The binder covered a largely helical surface of an XRE family transcriptional regulator, where phenylalanines and isoleucines lay among glutamates, an arginine and stretches of loop. All structures and binding outcomes described here came from prediction, and none was measured.

Target sequence: MAKRLPPIHPGEILREEFLVPFKLTPYAVAAALNVPRTRIERIAREEKPVTADTALRLGKFFKTGAAFWMNIQARFDLETAEDVLAPQIKKITSYEAV

Starting nanobody (VHH) sequence: EVQLVESGGGLVQPGGSLTLSCAASGFTISGDYMAWYRQAPGKKRELVAGIFSNGAKRYMDSVKGRFTISRDNAKNSVYLQMNSLRAEDTAVYYCATILLTGYYSAYVWGQGTLVTVSS

The two are predicted to dock like this:
């Protein structure tokens, strides 16, 4: 699957929908959230996932609610894992109920 | 198929008002983030307003107090009420979402609707 579009990381959404439009730095956001600046910097660079702790803080600060961030993260994790696990998943037979 | 269709653009005088509509098909907007963007000639597309699944709204400073985003889940539609329009609001306006309920995530964009503010 060499030509599939990469999944959307929550960091892309943080940068393009929040930081850039409102002229905020990851440093300023981390300060507002009372977390180490590297936590937000690494998410913005797409190096680390959004955890529930960070999602709650971002959800409060940006008024999105935590679910907004967690849903994006969950889709990213699924799409990323599908790329790696496709051969293994193919070997699993679906359970036939009723 | 997933689709967003904007309507309501047109020519309006400064100080006038317009209502833009965005009809979604192929998915239900009640659980999604929806936003309006605009692109003026020779400029980058920019965020105008957004509405989150919890109903919270946000606006860029340039439009705050003049524009209102709203959602009608029964009509599967999002609206942008634009009041006190200015020449600098002239742009193609796009409705967009981040679709998370399909086979994979994707930005979905409408075709755009032109708003011209001119005397």
């Amino acid at each position: 699957m060499a030509k599939r579009l990469p999944p959307i990381h929550p960091g892309e959404i943080l940068r393009e929908e929040f930081l850039v439009p409102f002229k905020l730095t990851p440093y300023a956001v981390a300060a507002a959230l009372n977390v180490p600046r590297t936590r937000i910097e690494r998410i913005a660079r797409e190096e680390k996932p959004v955890t529930a702790d960070t999602a709650l803080r971002l959800g409060k600060f940006f008024k999105t609610g935590a679910a907004f961030w967690m849903n994006i993260q969950a889709r990213f994790d699924l799409e990323t894992a599908e790329d790696v696990l496709a051969p293994q998943i193919k070997k699993i037979t679906s359970y036939e109920a009723v | 198929e997933v689709q967003l269709v904007e309507s309501g653009g047109g020519l309006v005088q400064p100080g006038g008002s317009l209502t833009l509509s965005c009809a979604a098909s192929g998915f239900t907007i009640s659980g999604d983030y929806m936003a309006w963007y605009r692109q003026a000639p020779g400029k980058k597309r920019e965020l105008v307003a957004g509405i989150f699944s919890n109903g919270a709204k946000r606006y860029m400073d340039s439009v705050k107090g003049r524009f209102t985003i709203s959602r009608d889940n029964a009509k599967n539609s999002v609206y942008l009420q634009m009041n006190s329009l200015r020449a600098e609001d002239t742009a193609v306006y796009y409705c967009a979402t981040i679709l998370l309920t399909g086979y994979y995530s994707a930005y979905v964009w409408g075709q755009g609707t032109l708003v011209t503010v001119s005397s």

Residues are numbered sequentially along each chain, without an antibody numbering scheme. In the starting model, the binder's CDR1 and CDR2 loops met target F18, F68 and the loop at K63 and T64, while its framework covered target P21 and F22. CDR3 reached from target I8 and I13 to R75 and E79. Each new design added mutations to the best one so far, called the working design.

The first design combined Y33W/N54L. Binder Y33 had rested against target F68, and N54 had hydrogen-bonded to the backbone of target K63 and T64. The predicted effect was strongly negative, and no reliable binding pose emerged. The leucine side chain cannot form those bonds, and tryptophan may have been too bulky, but their contributions could not be separated.

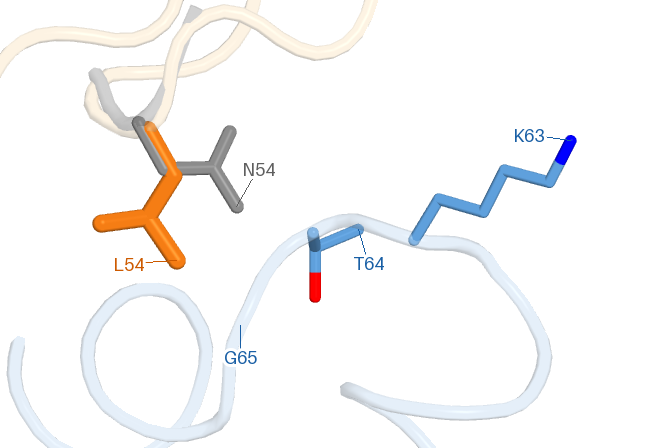
N54L laid onto the earlier pose near target K63, T64 and G65, with the old side chain gray, the new one orange and target residues blue. These views use one predicted model apiece and draw its polar contacts as dashes; some don't hold up in repeat predictions, and the text doesn't count them.

D32N altered a CDR1 residue that had no consistent contact with the target. Its predicted effect was positive, and it entered the working design. N32 made no steady contact either, so the interface did not explain why removing this negative charge helped.

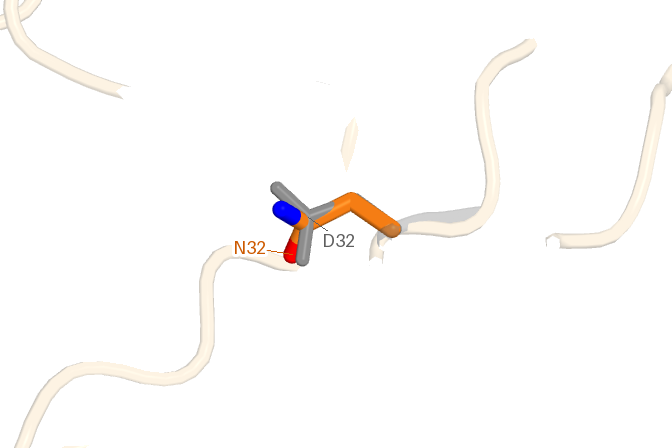
D32N, with no target residue near enough to be drawn.

In Y33W/S105T, the binder's partner for target F68 changed together with a CDR3 serine that lay against target R75 and hydrogen-bonded to E79 and the backbone of I8. The pair had a strongly negative predicted effect, leaving no dependable pose. Y33W was a suspect, having appeared in both such losses, although threonine's extra methyl group could also have crowded the serine's site.

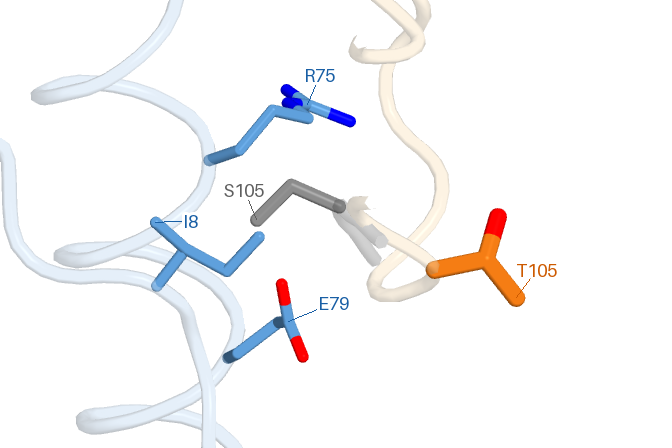
S105T laid onto the earlier pose, beside target I8, R75 and E79.

Y59L/Y103W replaced two peripheral binder tyrosines: Y59 had grazed target F22, and Y103 had brushed target R4, R75 and E79. The predicted effect was negative. L59 still grazed F22, and W103 remained marginally in touch with R75 and E79, so the contacts offered no clear cause.

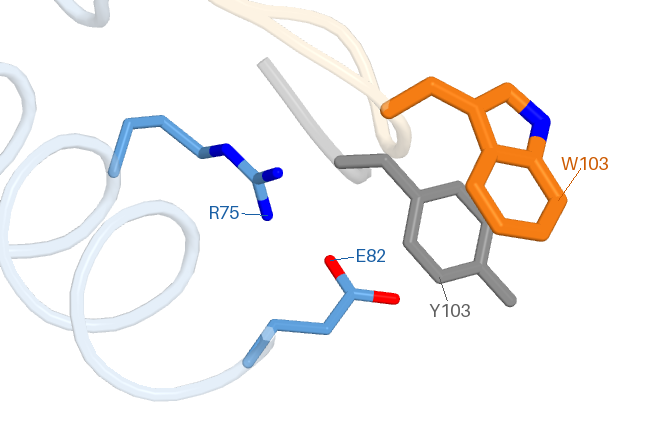
Y103W with target R75 and E82.

N54P/A56G changed two CDR2 residues, of which N54 had bonded to the backbone of target T64 and A56 had leaned on target K63. This was negative in the prediction. P54 lay against T64 without the hydrogen bond, G56 scarcely reached K63, and binder S105 lost its packing with target R75. Losing either the polar amide or the alanine methyl may have loosened the fit, and both mutations could have altered the loop's shape.

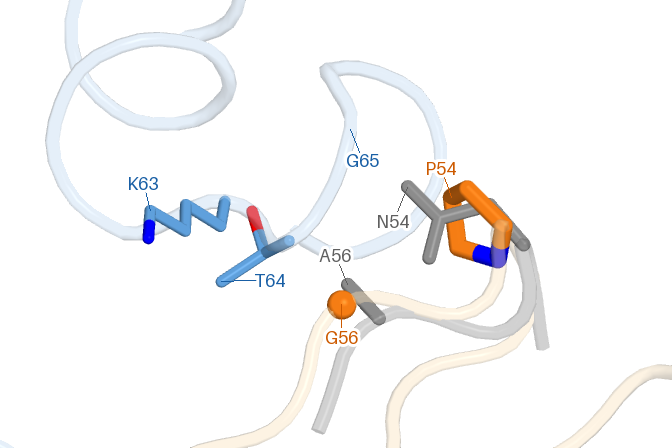
N54P/A56G beside target K63, T64 and G65.

Y33L exchanged the binder ring next to target F68 for a branched aliphatic side chain. A strongly negative predicted effect followed, and the binder could not be placed with confidence. Hydrophobic character alone seemed insufficient at this position.

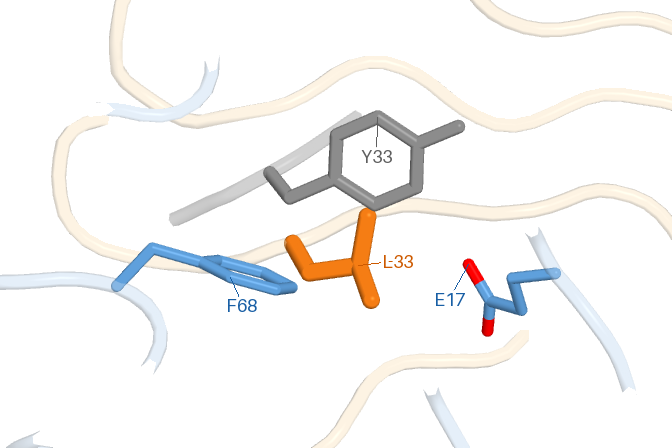
Y33L with target E17 and F68.

L100R introduced a charge where the binder's leucine had nestled against target N71, I72 and R75. The predicted effect was strongly negative. R100 contacted R75 and formed a salt bridge with target E79, but left N71 and I72 and brought its positive charge close to that of R75. Binder R58 gained packing with target E17, whereas binder T101 lost its backbone bond to R75 and binder Y107 its packing with target I8. Repulsion and lost contacts probably outweighed the new salt bridge.

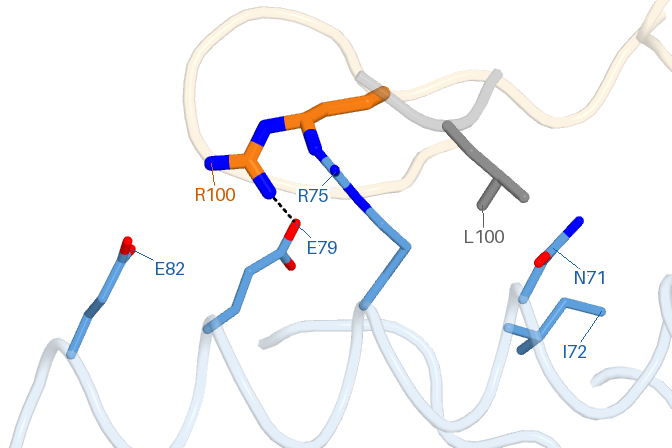
L100R among target N71, I72, R75, E79 and E82.

L100V/Y103T shortened the same leucine, along with the binder tyrosine that skimmed target R4, R75 and E79. Here the predicted effect was positive, and both mutations joined D32N in the working design. V100 kept N71 and R75 but not I72, while T103 stayed peripheral. Binder R58 gained packing with target E17, and binder T101 lost its backbone bond to R75. A smaller, uncharged side chain may have let CDR3 settle more comfortably, although this design alone could not credit either mutation.

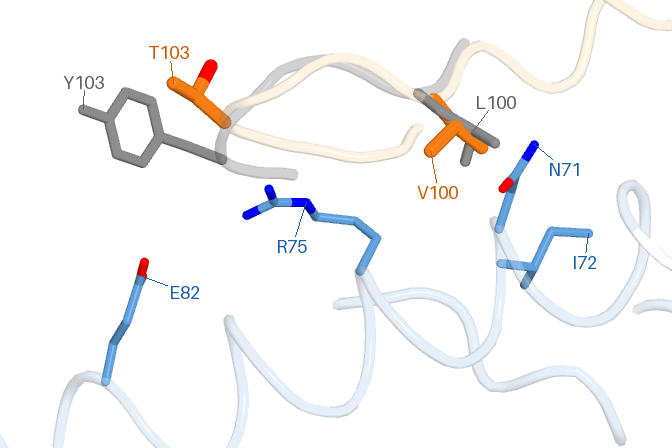
L100V/Y103T with target N71, I72, R75 and E82.

F52Y/A106V added a hydroxyl to the binder ring seated against target F18, T64 and F68, and enlarged an alanine that just reached target L5 and I8. The predicted effect proved strongly negative, with no credible pose. A hydroxyl might be costly to bury among phenylalanines, but the valine could also have contributed.

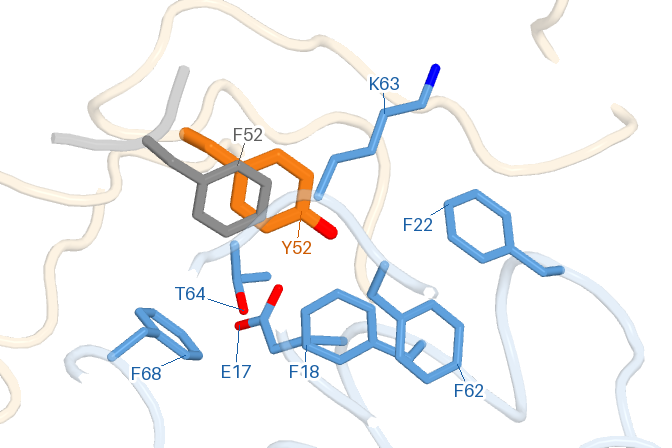
F52Y amid target residues including F18, T64 and F68.

A56W/A106I enlarged two binder alanines, the first lying against target K63 and the second at the fringe of target L5 and I8. Together they had a strongly negative predicted effect. No trustworthy complex was obtained, perhaps because one or both sites lacked room.

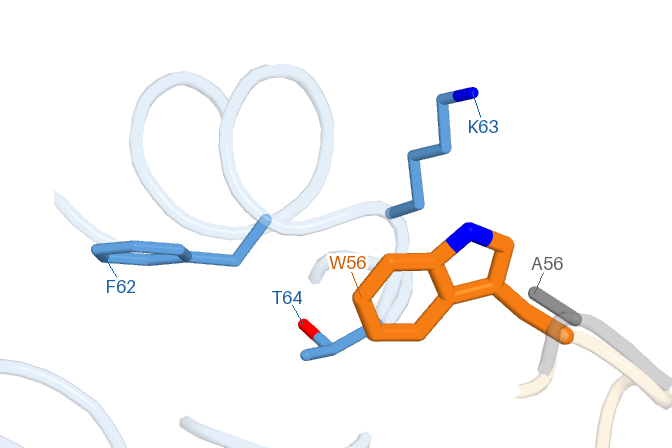
A56W near target F62, K63 and T64.

Y33W/R58K changed the tyrosine beside target F68 and a well-connected binder arginine. R58 had lain along target E17, F18 and F22, forming both a salt bridge with E17 and a hydrogen bond to its backbone. The predicted effect was strongly negative, and the pose was unresolved. Lysine keeps the charge but lacks arginine's flat, multiply bonding head; with Y33W also present, however, its own cost remained unknown.

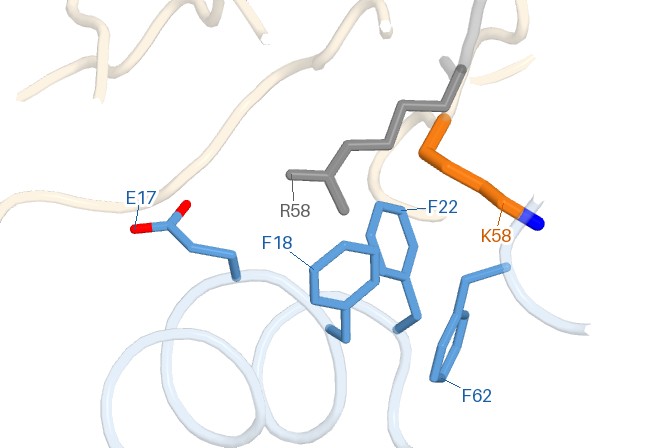
R58K with target E17, F18, F22 and F62.

A106V was then made alone, at the binder alanine that lightly touched target L5 and I8. Its predicted effect was negative. V106 only grazed I8, so the added bulk apparently bought no useful contact. The loss was milder than with F52Y/A106V, suggesting that F52Y had added harm of its own.

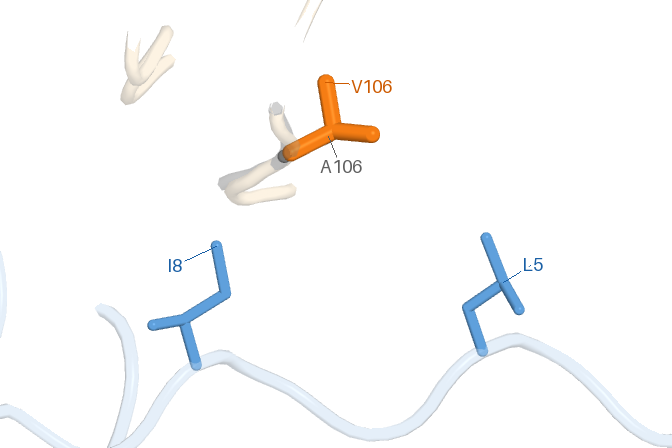
A106V beside target L5 and I8.

T103Y restored the original tyrosine where the binder's threonine had only glancing contact with target R75 and E79. The predicted effect was neutral, and the working design kept T103. Tyrosine touched the same residues just as lightly. This indifference pointed to L100V as the source of the earlier gain from L100V/Y103T.

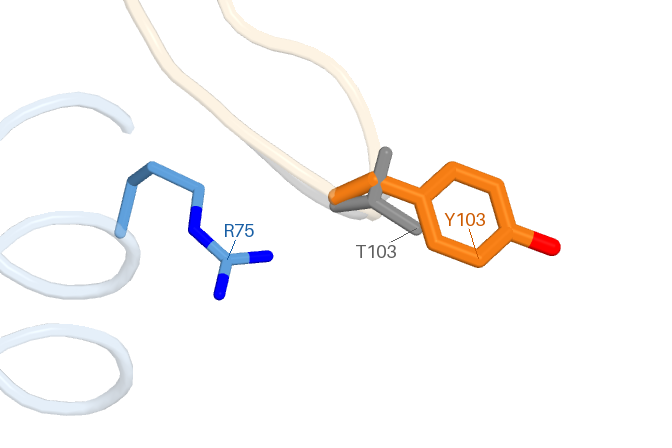
T103Y with target R75.

F52Q/S105Y put a polar side chain in place of the binder ring against target F18, T64 and F68, and a large ring in place of the serine that met target R75 and bonded through its backbone to E79. In the prediction the effect was strongly negative, without a reliable pose. Lost aromatic packing, crowding at position 105, or both could have been responsible.

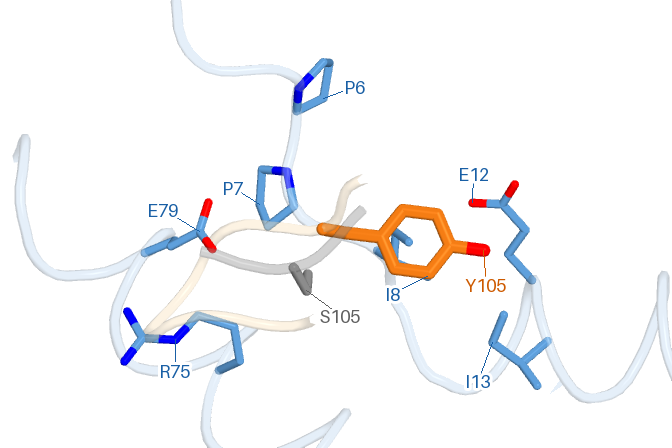
S105Y laid onto the earlier pose, near target residues including I8, I13, R75 and E79.

Y33F removed only the hydroxyl from the binder tyrosine resting on target F68. The predicted effect was strongly negative, and the binder had no well-defined placement. Phenylalanine, leucine and tryptophan all lack this hydroxyl, which suggested that it mattered, though the contact with F68 did not explain why.

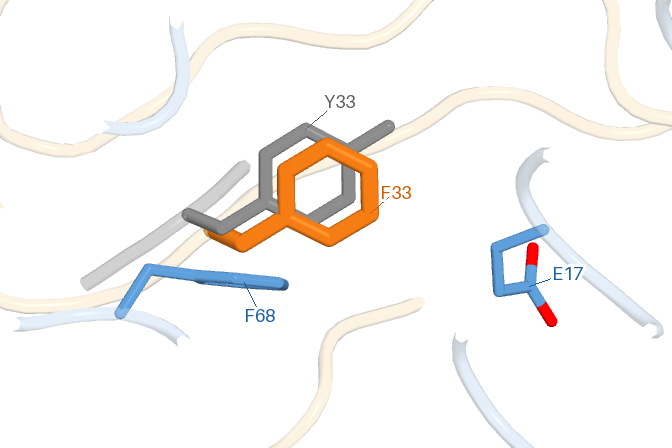
Y33F with target E17 and F68.

F52W/Y59V enlarged the binder ring against target F18, T64 and F68 and shortened the tyrosine that brushed target F22. The combination had a strongly negative predicted effect. W52 retained all three partners, while V59 had no steady contact. Elsewhere, binder Y33 lost its packing with F68, binder Y37 lost its packing with target E17, and binder L47 moved from target F22 to P21. The larger ring may have displaced its neighbours, although Y59V could have shared the blame.

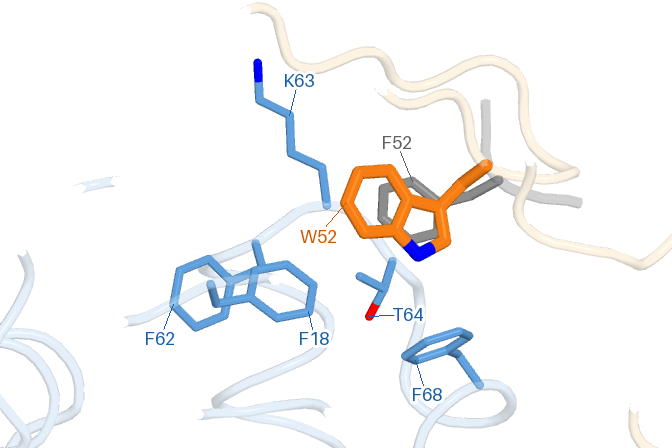
F52W among target F18, F62, K63, T64 and F68.

I29V/G102E trimmed a CDR1 residue with no steady target contact and added an acidic side chain to a CDR3 glycine whose backbone bonded to target R75. The predicted effect was positive, and both mutations were carried forward. V29 still made no steady contact, E102 kept the backbone bond, and binder V100 gained packing with target I72. Glutamate may have restrained the loop or complemented the charge of R75, but no salt bridge appeared, and neither mutation was tested alone.

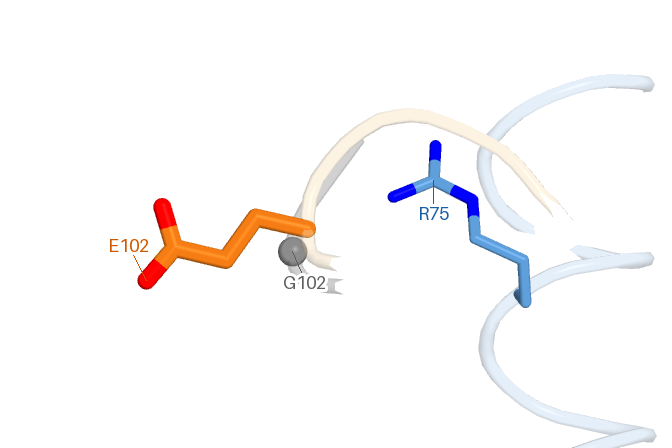
G102E beside target R75.

F52S replaced the binder ring that met target F18, T64 and F68 with a small polar group. Its predicted effect was strongly negative, and no convincing pose remained. Together with the tyrosine, glutamine and tryptophan designs, this suggested a site suited to a nonpolar ring of phenylalanine's size.

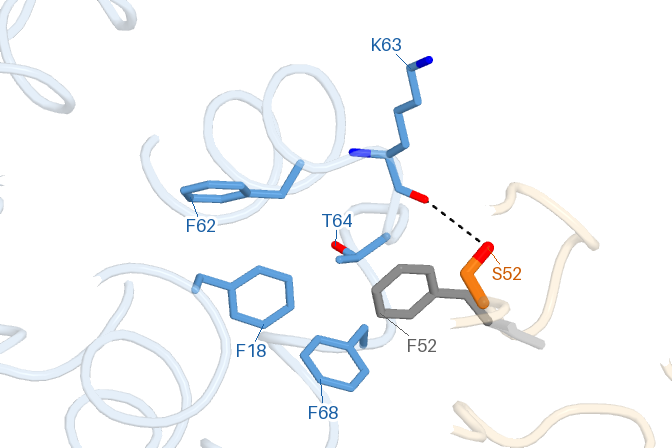
F52S with target F18, F62, K63, T64 and F68.

The best design overall carried I29V/D32N/L100V/G102E/Y103T. Relative to the start, the predicted effect was strongly positive, and the interface was modelled with confidence.

Final sequence: EVQLVESGGGLVQPGGSLTLSCAASGFTVSGNYMAWYRQAPGKKRELVAGIFSNGAKRYMDSVKGRFTISRDNAKNSVYLQMNSLRAEDTAVYYCATILVTETYSAYVWGQGTLVTVSS

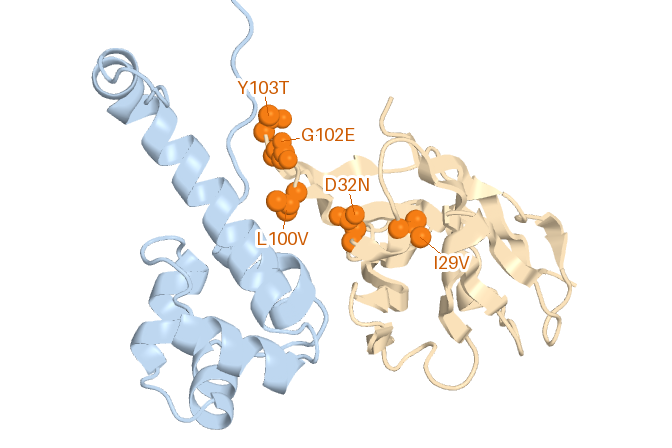
The whole final complex, with the target pale blue, the binder pale orange and side chains that differ from the start shown as orange spheres.

Against this target, the predictions favored keeping the binder's aromatic core: tyrosine at 33 against target F68, and phenylalanine at 52 against target F18, T64 and F68. Around it, the best design retained a hydrogen-bonding N54 and a small A56 at the target's K63 and T64 loop. Binder Y37, R58 and Y107 supplied polar partners for target E17, while hydrophobic L47, M60 and I98 between them covered target P21, F22 and I13. These surrounding positions were either unchanged or mutated only in pairs, so their requirements were less certain.

In CDR3, the predictions favored a compact hydrophobic valine at 100 and small residues at 105 and 106, accommodated glutamate at 102, and accepted either threonine or tyrosine at 103. Away from the contacts, they preferred asparagine to aspartate at 32. They argued against a positive charge beside target R75, extra bulk at binder 106, and every tested replacement of binder Y33 or F52.